Q: How can a nanobody grip a site where hydrophobic side chains lie among charged groups and exposed backbone? The target is the UPF0102 protein SAMN05661012_01175 from Chitinophaga.

Target sequence: MFTHLDLGKKGEEIAQAHFLAQDYIILCTNWKMGRREIDLIVRKEECLVFVEVKTLISDLWGYPEKNVTPAKIRAIQAVADGYMNRMKILPKRIRFDIVSITFRKDGSHELVHFEDCF

Starting nanobody: QVQLVESGGGSVQAGGSLRLSCAASGVTSNIHQMGWFRQAPGKQREFVAAIVVDTGITYYADSVKGRFTITRDNAKNTMYLQMDSLKPEDTAVYYCNAATVDGTGPTYRYWGQGTQVTVSS

Folding the sequences together gives this model.
Amino acid sequence: MFTHLDLGKKGEEIAQAHFLAQDYIILCTNWKMGRREIDLIVRKEECLVFVEVKTLISDLWGYPEKNVTPAKIRAIQAVADGYMNRMKILPKRIRFDIVSITFRKDGSHELVHFEDCF
Amino acid sequence: QVQLVESGGGSVQAGGSLRLSCAASGVTSNIHQMGWFRQAPGKQREFVAAIVVDTGITYYADSVKGRFTITRDNAKNTMYLQMDSLKPEDTAVYYCNAATVDGTGPTYRYWGQGTQVTVSS
Repeated sequence: MFTHLDLGKKGEEIAQAHFLAQDYIILCTNWKMGRREIDLIVRKEECLVFVEVKTLISDLWGYPEKNVTPAKIRAIQAVADGYMNRMKILPKRIRFDIVSITFRKDGSHELVHFEDCF
Repeated sequence: QVQLVESGGGSVQAGGSLRLSCAASGVTSNIHQMGWFRQAPGKQREFVAAIVVDTGITYYADSVKGRFTITRDNAKNTMYLQMDSLKPEDTAVYYCNAATVDGTGPTYRYWGQGTQVTVSS
């Protein structure tokens, strides 16, 4: 059984594989600006996507969690702006996605990908 | 623009090893990421492994982690997939893939024609 830290890392690896399987290119993982971070930055064609990965342990209750507070949204958008400026990237389209991963007690997981959340 | 040629496929017994190669030619300077995908008959194409060219960072699907190793020889523009401890479930056509990134422009993706890997029980 994984620790909570191991499950968070596992969830990020699952999300990375998910995007790779959908023909995205991984540009960066765990991009940091001060105390803020974006879990995953990917690109497909002319679309740059900033991804928040959420991990949950649950068998019975709860919908895939996709809620993000207005403060968190502003933080993610600020870090995304910093990334684009630092890397000199001017994409035609920007997208903010949430990938929610629920680990079950039997060792399985479920992934729900929410595109264009904010 | 970019041409990819796979080689090294074949038949082996379960527990055996194979090494796939993917040679890139043409306009290769903008290649950012290379990788391997596979497709078994009647199934969807599945991600296997990827490598980011400039950093050397590698990614693996859970089903192959610890058994497969992706590497790249920059001088030869050639990517390799070392496949150890092969299982019948690894049987598939393996495709190499390269993705280019041109600064502010779009990304482009290129595929090889595939090489068959068959693992017998």

A: It has to cover the nonpolar surface while giving partners to the polar groups it buries. Every structure and binding effect here comes from computation rather than experiment. The binder's CDR1 meets target strand residues I25 and I26, CDR2 lies against target helix residue L20, and CDR3 reaches target D23 and the region from R43 to E46.

Q: What does P106A/R109E do in CDR3?

A: Predicted affinity falls sharply. Binder P106 rests against target E46, and binder R109 hydrogen-bonds to the backbone of target D23 and Y24, but the mutant has no reliable placement. Glutamate cannot donate those bonds and may repel target D23. The start remains the working design.

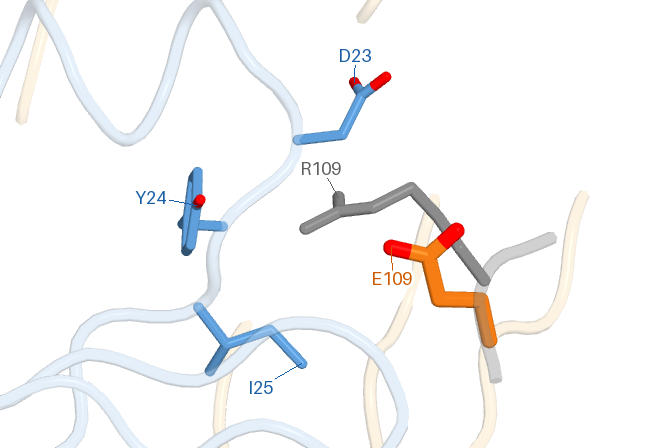
R109E near target D23 and Y24, with the old side chain gray, the new one orange and target residues blue. Dashes in these pictures mark polar contacts in a single prediction; the text goes by what most predictions agree on, which may be fewer bonds.

Q: And H32Y/T107S, in CDR1 and CDR3?

A: This ranks higher and becomes the working design. Tyrosine keeps histidine's contacts with target I25 and I26, adding packing and a hydrogen bond at target L27, plausibly through its longer reach. Serine gives up threonine's packing on target I25 and R43, but keeps the bond to target E45's backbone and adds a backbone-to-backbone one. Elsewhere, binder T104 gains contact with target I89, while binder A99 eases off target I25. Neither mutation can take sole credit.

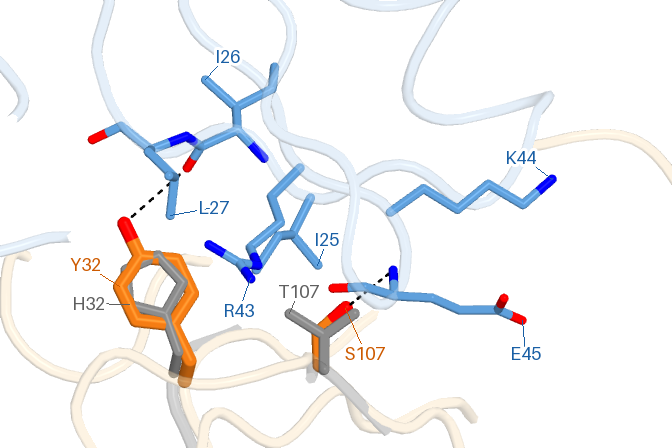
H32Y/T107S with target I25, I26, L27 and E45.

Q: How does G105S/S107G fare?

A: It ranks far lower, with no dependable binding arrangement. Binder G105 bonds through its backbone to target R43, and binder S107 to target E45. Moving the glycine may change the loop shape that aligns those bonds.

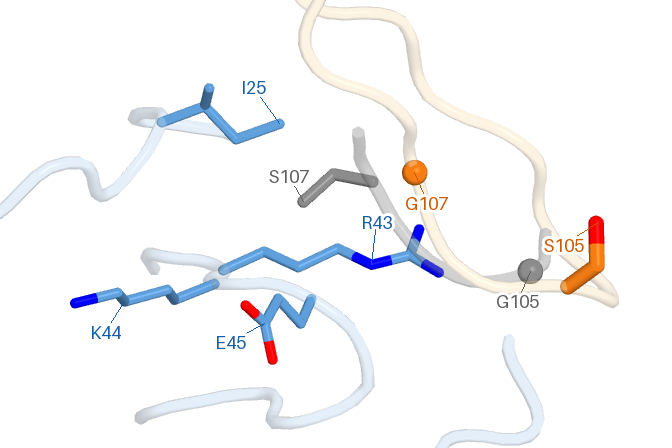
G105S/S107G beside target R43, K44 and E45.

Q: What about Y59R/P106G?

A: Predicted affinity falls steeply, and the complex becomes uncertain. Binder Y59, in CDR2, covers target Q16, L20 and I26, while binder P106 lies against target E45 and E46. Arginine may suit that largely nonpolar patch poorly, and glycine may loosen CDR3.

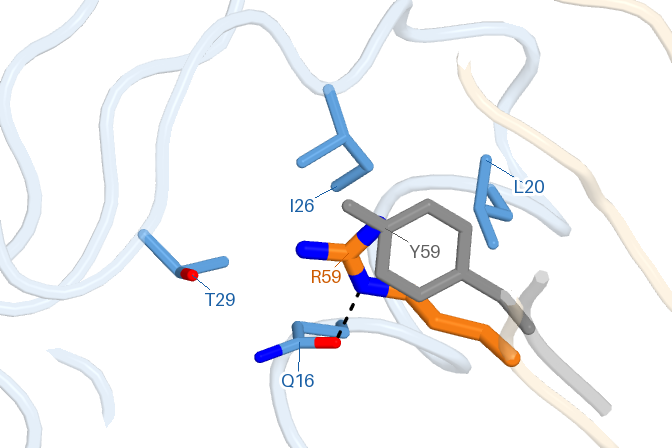
Y59R with target Q16, L20 and I26.

Q: What happens with V52L/G105L?

A: The design ranks much lower and finds no clear fit. Binder V52, in CDR2, only grazes target I26, and binder G105 bonds to target R43. Leucine could crowd either spot or disfavor a turn that glycine allows.

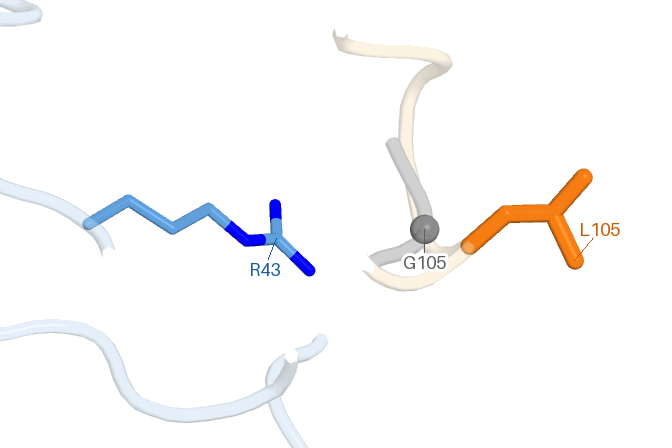
G105L next to target R43.

Q: And Y32I/P106R?

A: There is a large fall in predicted affinity. Isoleucine removes the ring lying on target I25 and L27. Arginine might seem suited to target E45 and E46, but no trustworthy structure supports that pairing, and it sacrifices proline's rigidity.

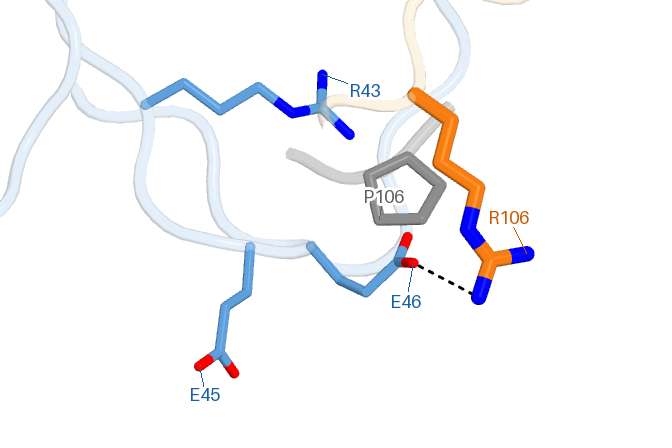
P106R near target R43, E45 and E46.

Q: Where does Y32N/S107R rank?

A: Far lower, with its contacts unresolved. Asparagine probably covers target I25 and L27 less well than tyrosine. Arginine replaces a small residue bonded to target E45, and may bring unwelcome bulk and like charge near target R43.

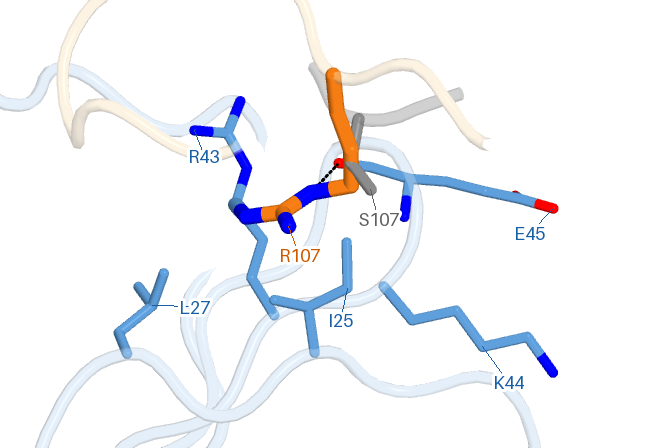
S107R among target I25, R43 and E45.

Q: What comes of Y59R/V101G?

A: Predicted affinity falls heavily, without a convincing pose. Binder V101, in CDR3, only brushes target I25, so losing the tyrosine over target L20 and I26 is the likelier cause, though Y59R never appears alone.

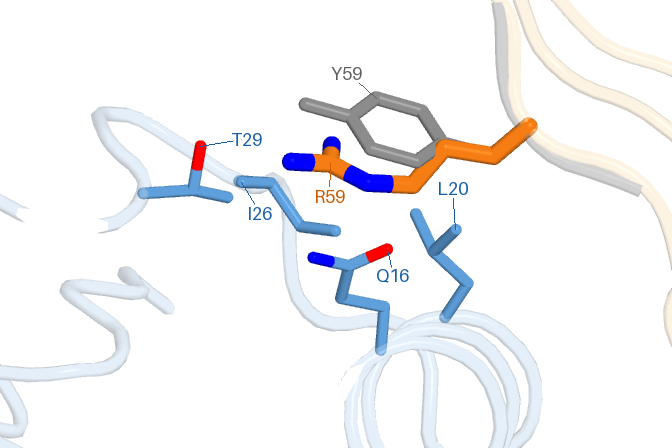
Y59R laid onto the earlier design's pose, near target Q16, L20 and I26.

Q: How about Y32F/P106S?

A: It ranks far lower and cannot be placed reliably. Phenylalanine keeps the ring but lacks the hydroxyl that probably bonds to the backbone of target I26 and L27. Serine may also offer less packing than proline against target E45 and E46.

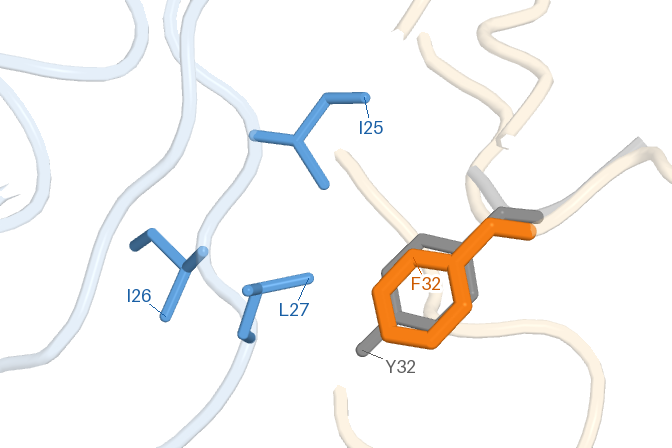
Y32F beside target I25, I26 and L27.

Q: What does Y59I/R109Y do?

A: Predicted affinity falls a long way, leaving the new contacts unknown. Isoleucine may not reproduce a flat ring's fit over target Q16, L20 and I26. Tyrosine at binder position 109 lacks arginine's charge and its multiple donors for the backbone of target D23 and Y24.

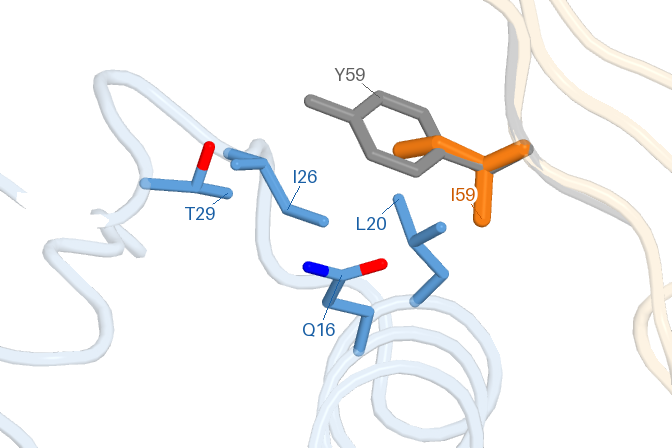
Y59I laid onto the earlier design's pose, with target Q16, L20 and I26.

Q: And G105D/S107T?

A: This design ranks much lower, with no settled pose. Threonine at binder position 107 already bonds to target E45 in the starting design, so suspicion leans toward aspartate. Although it could attract target R43, the backbone bond there may depend on glycine's geometry.

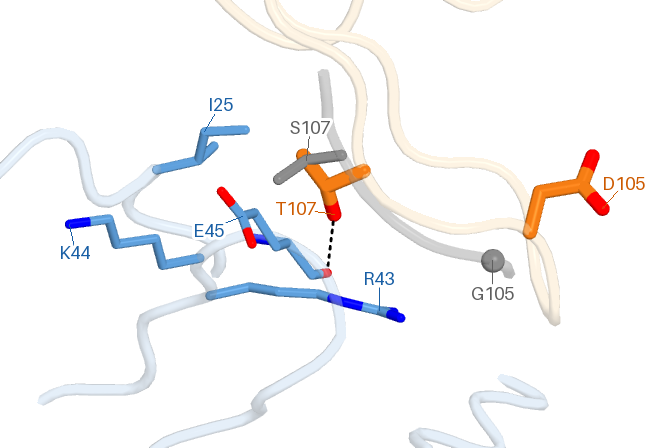
G105D/S107T near target R43, K44 and E45.

Q: What about A99T/T104E, both in CDR3?

A: Predicted affinity falls. Binder T99 packs against target I25, which alanine only skims. Position 104 shifts from target K88 and I89 to I89 and L90, bonding to the latter's backbone. Binder G103 gains a bond to target R43, and binder R109 a salt bridge to target D23. However, binder S107 loses its backbone pairing with target E45, and R109 its bond to target Y24. Those losses may outweigh the gains, and the working design stays.

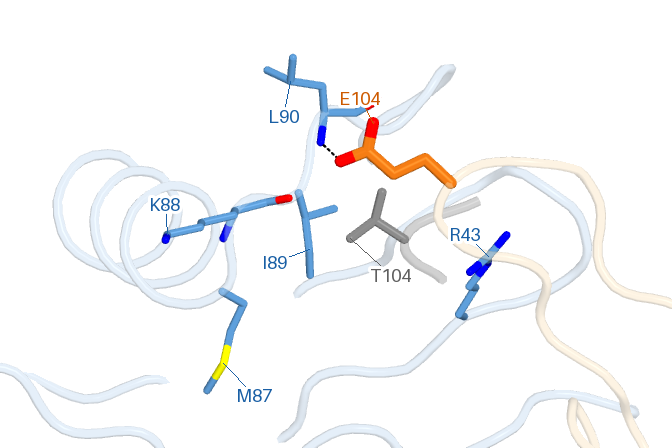
T104E with target K88, I89 and L90.

Q: How does Y59F/S107G compare?

A: It ranks far lower, and its placement is doubtful. Both positions lose a hydroxyl, one by target Q16, L20 and I26, the other by target E45. Glycine may also let CDR3 slip from its backbone pairing.

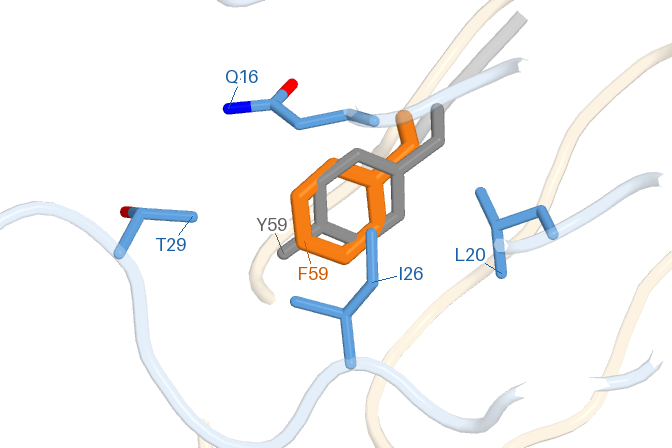
Y59F beside target Q16, L20 and I26.

Q: And Q33E/P106S?

A: Predicted affinity falls sharply, with no credible complex. Binder Q33, in CDR1, touches target I25 and bonds to target I26's backbone, a role glutamate cannot fill if it requires a donor. Serine again replaces the proline against target E45 and E46, so the blame cannot be divided.

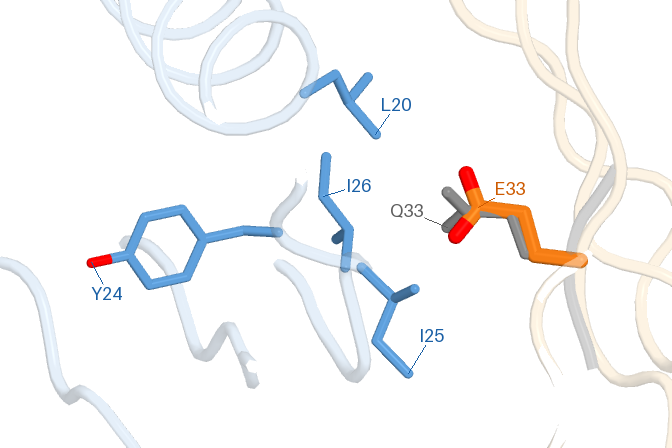
Q33E laid onto the earlier design's pose, near target I25 and I26.

Q: What happens with G103S/P106T?

A: Predicted affinity rises greatly, making this the working design. Binder position 103 has no lasting target contact before or after, and threonine lies against target E45 and E46 as proline does. Binder T104 even loses its packing on target I89. The contacts do not explain the gain; a change in CDR3's preferred shape is one possibility.

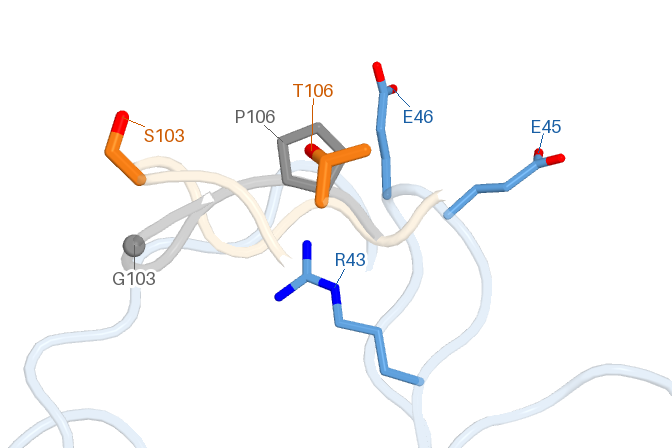
G103S/P106T with target R43, E45 and E46.

Q: Where does Y32F/Y59F rank?

A: Far lower, without a dependable fit. The rings that cover target I25 and L27, and target Q16, L20 and I26, remain. Only hydroxyls are removed, so at least one seems important, perhaps that of binder Y32, which bonds to target I26's backbone.

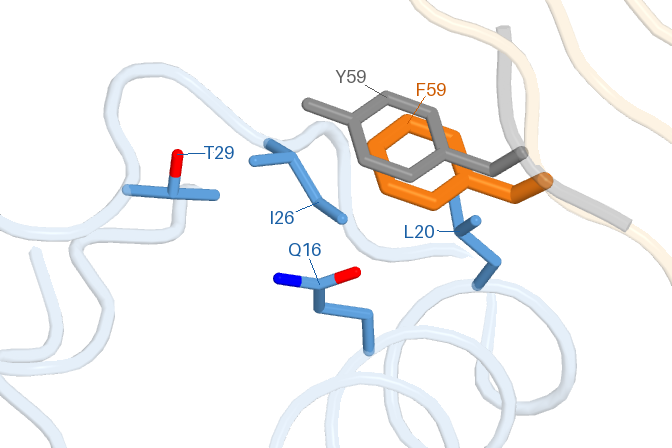
Y59F near target Q16, L20 and I26.

Q: How about Q33M/T104S?

A: Predicted affinity falls steeply, and no clear interface emerges. Binder T104 now hardly reaches target R43, so the likelier loss is glutamine's bond to target I26's backbone, which methionine's side chain is ill equipped to replace.

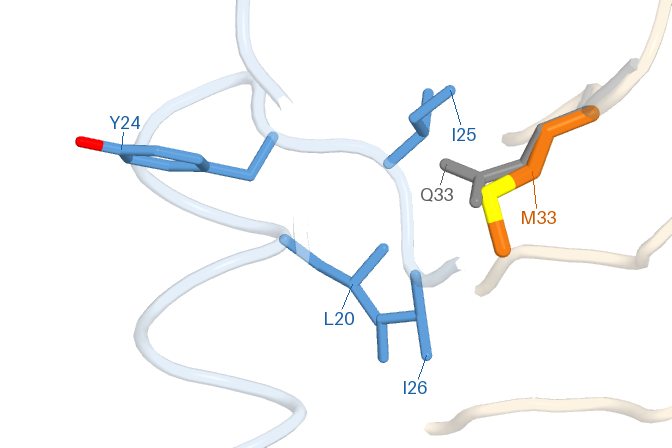
Q33M laid onto the earlier design's pose, with target I25 and I26.

Q: And G105W/T106Y?

A: It ranks much lower, with no reliable pose. Two large rings replace small residues that bond to target R43 and lie against target E45 and E46, probably crowding the loop.

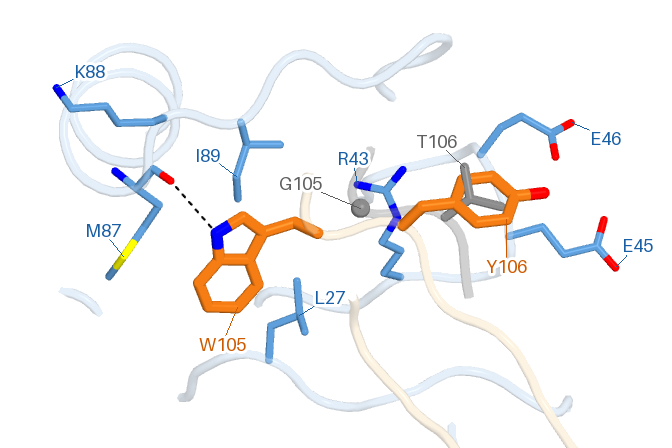
G105W/T106Y among target R43, E45, E46 and I89.

Q: Which design is best overall?

A: The one carrying H32Y/G103S/P106T/T107S, which ranks far higher than the start and has a confidently predicted interface.

Final nanobody: QVQLVESGGGSVQAGGSLRLSCAASGVTSNIYQMGWFRQAPGKQREFVAAIVVDTGITYYADSVKGRFTITRDNAKNTMYLQMDSLKPEDTAVYYCNAATVDSTGTSYRYWGQGTQVTVSS

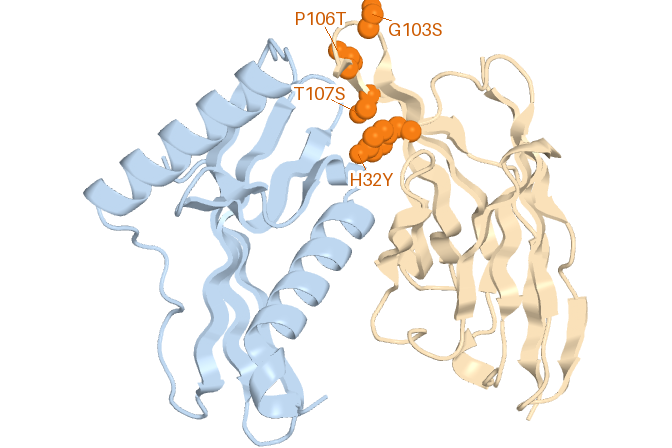
The whole final complex, target pale blue and binder pale orange, with side chains that differ from the start as orange spheres.

Q: What does this target want from a binder?

A: The predictions favor nonpolar packing combined with hydrogen bonds to the target's backbone. That means binder Y32 and Q33 along target I25 to L27, binder Y59 over target L20, and binder R109 at target D23 and Y24. In CDR3 they favor compact residues: G105, T106 and S107 against target R43, E45 and E46, accompanied by binder S103.

The unmutated framework also contributes. Binder F37 and F47 cover the helix around target A21, and binder R45, D62 and K65 form salt bridges with target D23, K10 and E13, respectively.

The predictions disfavor replacing binder G105, Q33 or R109, exchanging either interface tyrosine, or putting glycine or bulky side chains at 106 and 107. Because the mutations come in pairs, each single-position preference remains an inference.